Designing a minibinder against a Parcubacteria acylphosphatase

A phenylalanine on a surface loop is the landmark of this site on an acylphosphatase from the Parcubacteria group. The site also takes in a glycine-rich loop and a helix bearing a tyrosine and several arginines. Here an 88-residue minibinder is edited against it, each variant built on the best design so far, the current lead. All structures and effects on binding described here are computed, not measured.

The target sequence: MKNIVRIRIRITGRVQGVGFRYFVRDAARKYYIKGLVKNNSDGSLEIDAESTRTNILSFIEEIKRGPAFSKVDQCETAVQEKTKGYSAFRVE

The starting binder: MLSKELRDNLYEFLQHALEAVENGEKEFLQKKIEGDKYEVGFAIYPDDDLVLLMYYDLEKEEAEEFEFTFEEFIKVAKEAMKKLKELA

A model of the two together, with the target as the first chain:
């Protein structure tokens, strides 16, 4: 039985306009993550991620490093009670 | 008015990106131009037919990214490089 979890991730810093959403998509493909990434109006990056806990942990470690052009100040995570059942990973 | 150093740096930046696109190479580059005023970068994803150009104004703290297909980028980059030469 697969244990799929949903985790919401919010990243602050120099994280918009630096190719971060596409870096996240690349990492999501690598670690089998479904969900989405978008820019928030406050300058932060928001990720809604679904996968096994092991895959999500690896994904989070990679996105904390960020693309070379970025500067990650904070990476906040919140485990969600219910999954949405994403079928792909999308950039918004 | 662009300085000669800025024009040359932008030309080389675009030439590097164009070469990577034309060779189908997955490549990422970031560099500062004009000292501590601006940073530019590109990210090339051949499997997605995607080129990102990125620019960051360090004084205004404003960043922008632009998405192109390979075909779109080739056209835009060559036009921009031509204009940079005309300013020299």
């Amino acid at each position: 039985m697969k244990n799929i979890v949903r985790i919401r991730i919010r990243i602050t810093g120099r994280v918009q306009g630096v190719g971060f959403r596409y870096f996240v998509r690349d990492a999501a493909r690598k670690y089998y993550i479904k969900g989405l990434v978008k820019n928030n109006s406050d300058g932060s990056l928001e990720i809604d991620a679904e996968s096994t806990r092991t895959n999500i942990l690896s994904f989070i470690e990679e996105i904390k490093r960020g693309p070379a052009f970025s500067k990650v100040d904070q990476c906040e995570t919140a485990v969600q009670e219910k999954t949405k059942g994403y079928s792909a990973f999308r950039v918004e | 008015m662009l300085s000669k150093e800025l024009r040359d740096n932008l030309y080389e930046f675009l030439q590097h990106a164009l070469e990577a696109v034309e060779n189908g190479e997955k490549e990422f580059l970031q560099k500062k131009i004009e000292g501590d005023k601006y940073e530019v970068g590109f990210a090339i994803y051949p499997d997605d037919d995607l080129v990102l150009l990125m620019y960051y104004d360090l004084e205004k703290e404003e960043a922008e990214e632009f998405e192109f297909t390979f075909e779109e980028f080739i056209k835009v980059a060559k036009e921009a490089m031509k204009k940079l030469k005309e300013l020299a």

The binder lays a four-stranded sheet across the site. Its Gln30, Glu39 and Met54 meet the target's Phe69, while its Tyr45, Leu50, Leu52 and Glu67 gather around the target's Tyr22. Salt bridges link binder Lys26 to target Asp26, binder Asp48 to target Arg25 and Arg29, and binder Glu65 to target Arg21.

The first variant, Ala63Tyr/Glu64Leu in the binder's fourth strand, is predicted to impair binding. Ala63 originally rests against target Gly17, which Glu64 only grazes. The variant cannot be placed reliably on the target, so its contacts are unknown. A tyrosine may be too bulky so near the loop, but the two edits cannot be judged separately.

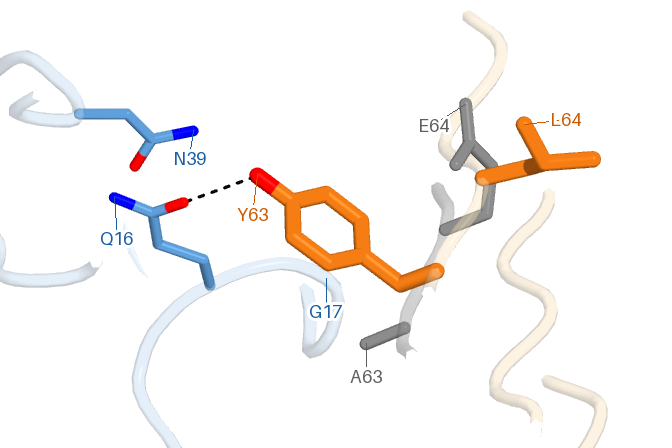
Ala63Tyr/Glu64Leu near target Gln16, Gly17 and Asn39, with old side chains in gray, new ones in orange and target residues in blue. In every panel, a dashed line is a polar contact in that particular model; the text goes by what most predictions agree on, which may be fewer bonds.

With Met54Val/Tyr56Phe in the third strand, predicted affinity increases. Valine keeps methionine's contacts with target Val18 and Phe69, and phenylalanine keeps tyrosine's contact with target Arg14 while also reaching Phe69. Binder Glu65 gains a backbone-to-backbone hydrogen bond with target Gly17. A strand-favoring valine and a less polar ring plausibly suit this hydrophobic patch, though the credit belongs to the pair. Both are carried forward.

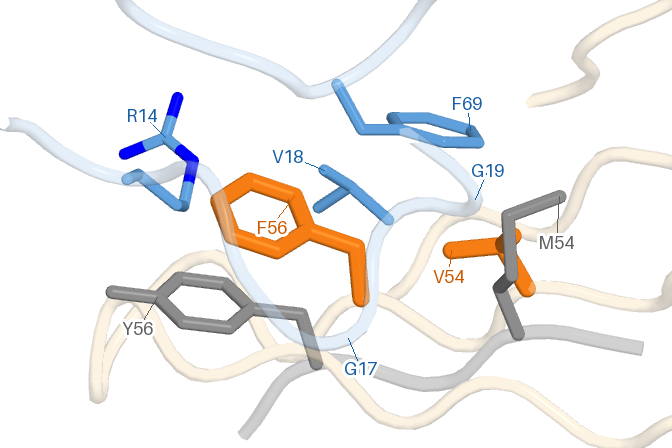
Met54Val/Tyr56Phe with target Arg14, Gly17, Val18, Gly19 and Phe69.

Gln30Lys, in the first strand, is predicted to improve binding and joins the current lead. Both side chains lie against target Phe69, so the contacts show no clear cause. Lysine may be good at laying its carbon chain along the ring while leaving its charge in water.

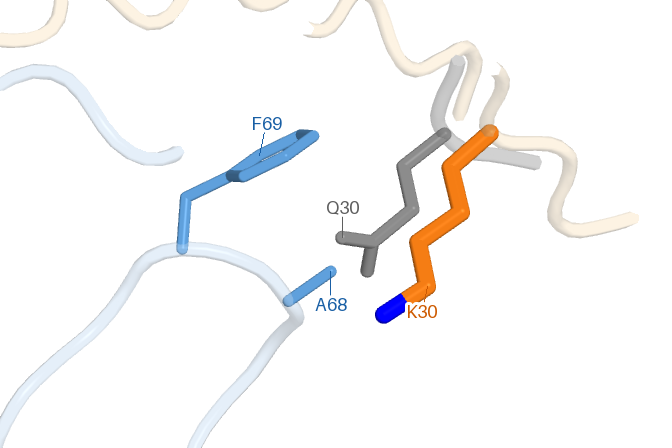
Gln30Lys beside target Ala68 and Phe69.

Glu64Lys, in the fourth strand, lowers predicted affinity. Either residue only brushes target Gly17. The charge reversal may be unwelcome near an arginine-rich site, but no lost contact confirms this.

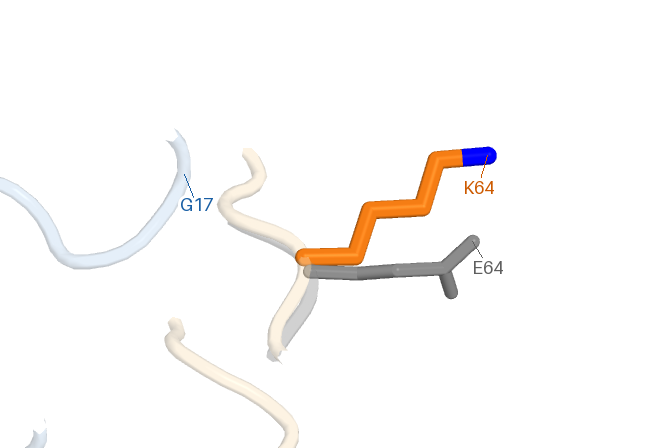
Glu64Lys beside target Gly17.

The second-strand variant Glu39Pro is predicted to bind far worse. Proline touches target Phe69 as glutamate does, but interactions that the current lead makes elsewhere disappear: the salt bridges from binder Glu61 to target Arg14 and from binder Glu67 to target Arg21, and the hydrogen bond from binder Glu65 to the backbone of target Val18. Proline lacks the amide hydrogen that pairs strands, so it probably distorts the sheet.

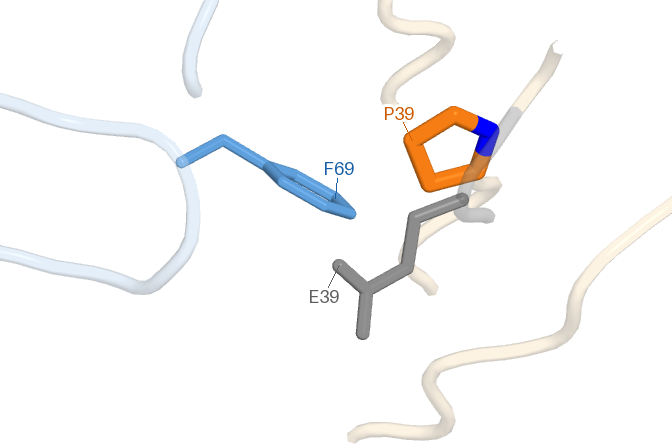
Glu39Pro beside target Phe69.

Glu61Asp/Glu65Asp shortens two acidic side chains in the fourth strand, and predicted affinity decreases sharply. Position 61 keeps its salt bridge with target Arg14. Position 65 keeps its hydrogen bonds to the backbone of target Gly17, Val18 and Gly19, but loses its salt bridge with Arg21. Reduced reach is a likely cause, although either edit could contribute.

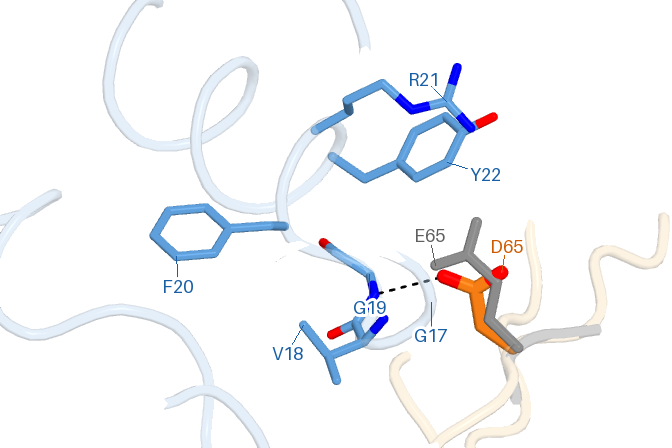
The Glu65Asp edit of this pair, with the target stretch from Gly17 to Tyr22.

Glu62Lys, on the same strand, leaves predicted affinity about the same and is not kept. Neither residue has a lasting contact with the target, which may be why the reversed charge is tolerated. Binder Asp48 picks up packing against target Arg25, to no evident benefit.

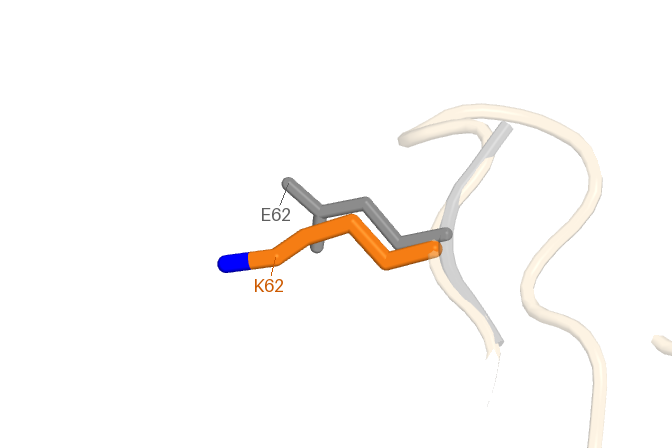
Glu62Lys, with no target residue near enough to draw.

Glu65Asp on its own is predicted to impair binding. Again the hydrogen bonds to the target loop survive and the salt bridge with target Arg21 goes. Glutamate's extra methylene seems to let one residue hold both the loop and the arginine. The loss is smaller than with Glu61Asp/Glu65Asp, suggesting that shortening Glu61 also costs something in that pair.

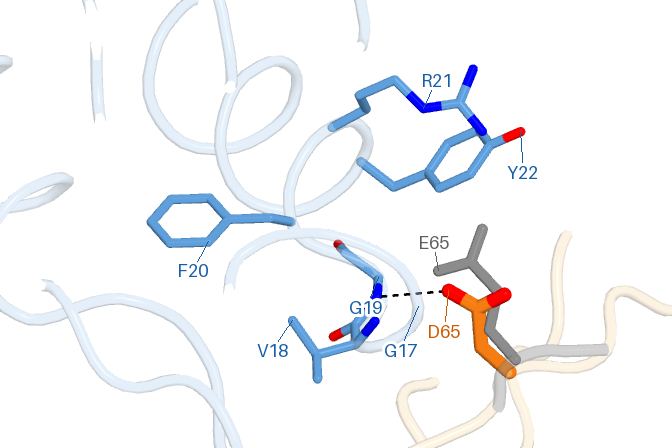
Glu65Asp with target Gly17, Val18, Gly19, Phe20, Arg21 and Tyr22.

For Lys30Leu, back in the first strand, predicted affinity is much lower. Leucine still contacts target Phe69, yet binder Glu61 loses its salt bridge with target Arg14, and binder Glu65 loses its hydrogen bonds to target Gly17 and Val18. Binder Asp48 gains packing on target Arg25. Perhaps leucine, branched and nonpolar, shifts the docking in a way that the longer, polar-tipped glutamine and lysine do not.

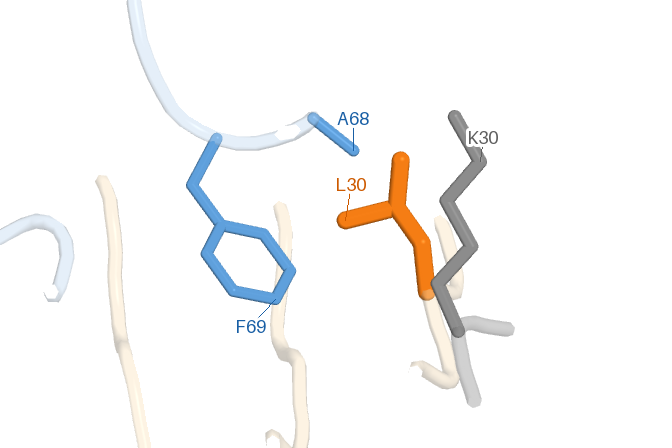
Lys30Leu beside target Ala68 and Phe69.

Phe28Tyr adds a hydroxyl in the first strand, and the variant is predicted to bind worse. Phenylalanine has no persistent target contact, while tyrosine just reaches target Asp26, and binder Asp48 again settles against target Arg25. These small changes do not explain the loss.

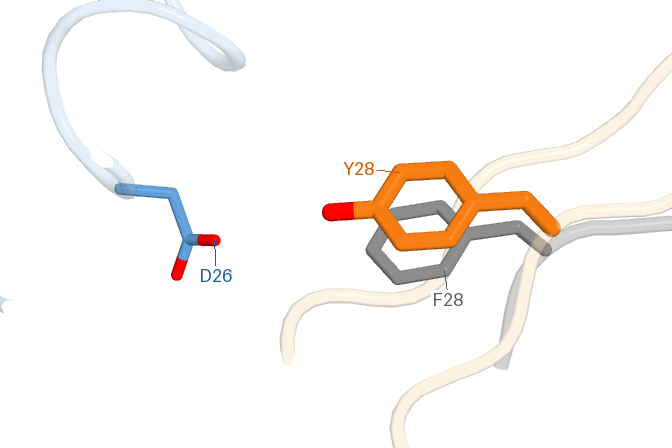
Phe28Tyr near target Asp26.

Phe56Glu, in the third strand, is predicted to impair binding severely. The phenylalanine lies against target Arg14 and Phe69, whereas with glutamate no dependable bound arrangement emerges. An acid could in principle pair with the arginine, but this spot appears to need the broad surface of a ring.

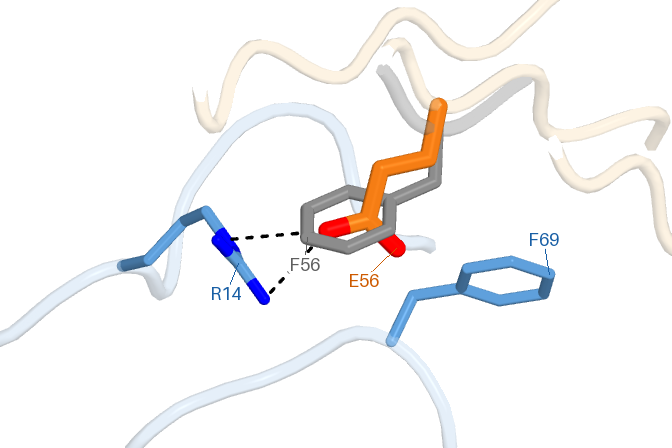
Phe56Glu with target Arg14 and Phe69.

With Leu29Gly in the first strand, predicted affinity is higher, and the variant becomes the current lead. Neither residue holds a contact with the target, so the interface offers no explanation. Removing the side chain might let the strand adjust next to Lys30, though glycine usually makes a sheet less stable.

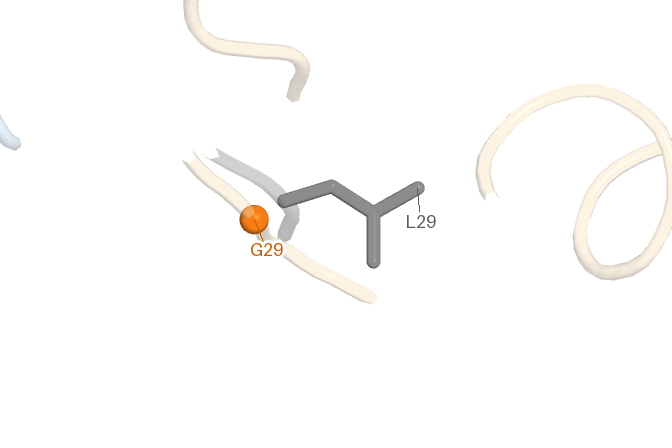
Leu29Gly, with no target residue within drawing range.

Lys85Val, in the binder's second helix, makes no appreciable difference to predicted binding. The position does not engage the target with either side chain, and lysine stays.

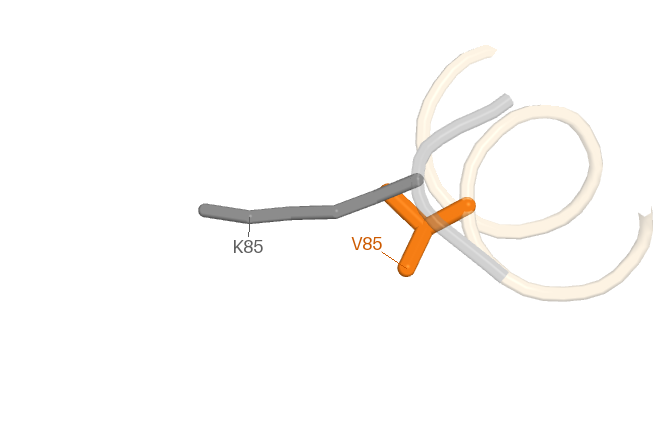
Lys85Val, with no target residue close enough to show.

Predicted affinity decreases with Glu39Val in the second strand. Valine preserves the contact with target Phe69 and, unlike proline, suits a strand. Since both replacements do worse, glutamate's length or charge may matter in addition to a regular backbone.

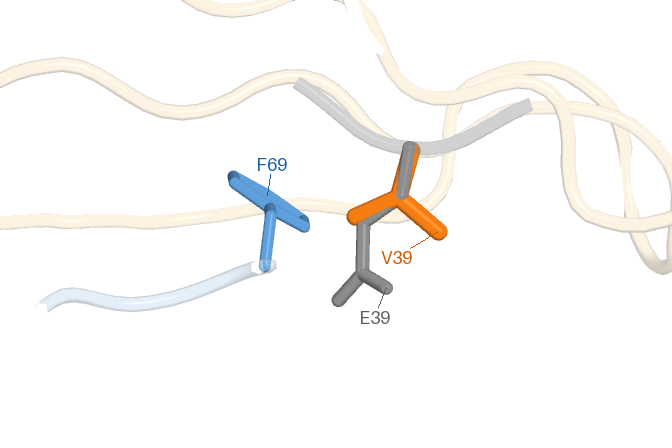
Glu39Val beside target Phe69.

Ile44Val trims a methyl group from the same strand, and predicted affinity is essentially unchanged. Neither side chain makes a sustained target contact, and the edit is not adopted.

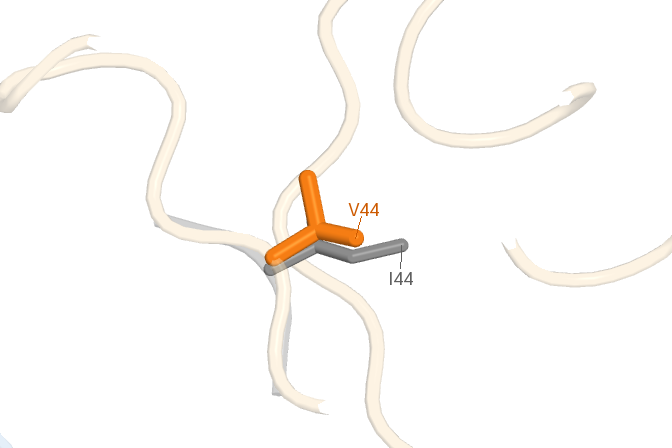
Ile44Val, with no target residue near enough to appear.

The third-strand variant Leu52Val is predicted to bind better and is kept. Both residues sit against target Tyr22, so the gain involves no new partner. The shorter, beta-branched valine may steady the strand or let the ring fit more comfortably.

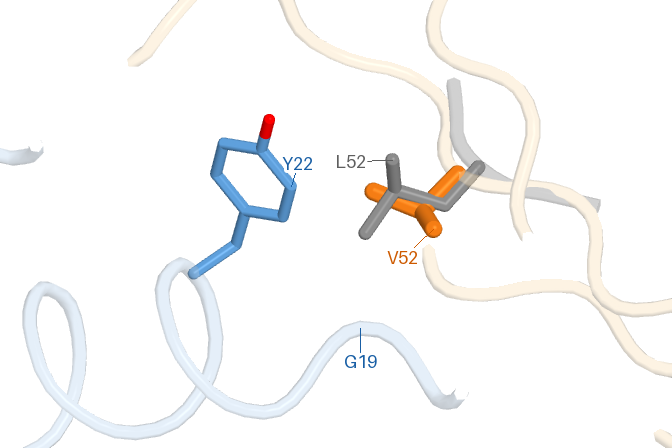
Leu52Val with target Gly19 and Tyr22.

The best design overall carries Leu29Gly/Gln30Lys/Leu52Val/Met54Val/Tyr56Phe. It is predicted to bind far better than the starting binder, and its interface is modelled with confidence.

Its sequence: MLSKELRDNLYEFLQHALEAVENGEKEFGKKKIEGDKYEVGFAIYPDDDLVVLVYFDLEKEEAEEFEFTFEEFIKVAKEAMKKLKELA

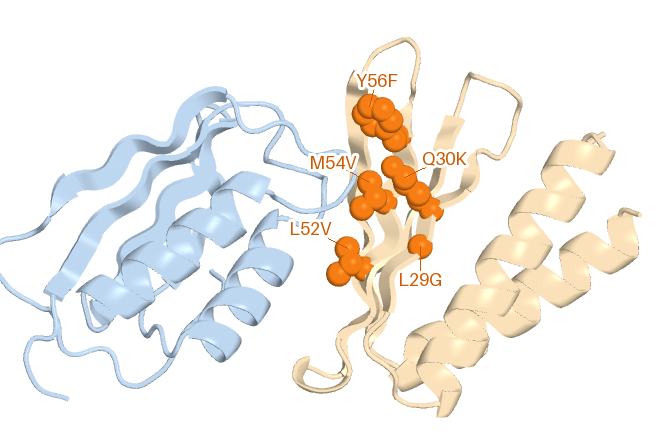
The whole final complex, with the target in pale blue, the binder in pale orange and side chains that differ from the start as orange spheres.

Against this target, the predictions favor a sheet that covers both Phe69 and Tyr22. At the target patch formed by Phe69, Val18 and Arg14, they favor binder Val54 together with the aromatic Phe56, accompanied by the long, polar-tipped Lys30 and Glu39. At target Tyr22 they favor a compact valine at binder position 52, alongside the unedited Tyr45, Leu50 and Glu67. Glycine is preferred to leucine at binder position 29, for reasons the contacts do not reveal.

Around this packing, the favored design meets the target's arginines with acids. Binder Glu65 holds the backbone of target Gly17 to Gly19 while reaching Arg21, binder Glu61 pairs with target Arg14, and binder Asp48 pairs with target Arg25 and Arg29. In the binder, the predictions argue against shortening Glu65, alone or with Glu61, and against leucine at 30, proline or valine at 39, glutamate at 56, lysine at 64, tyrosine at 28 and the Tyr63/Leu64 pair.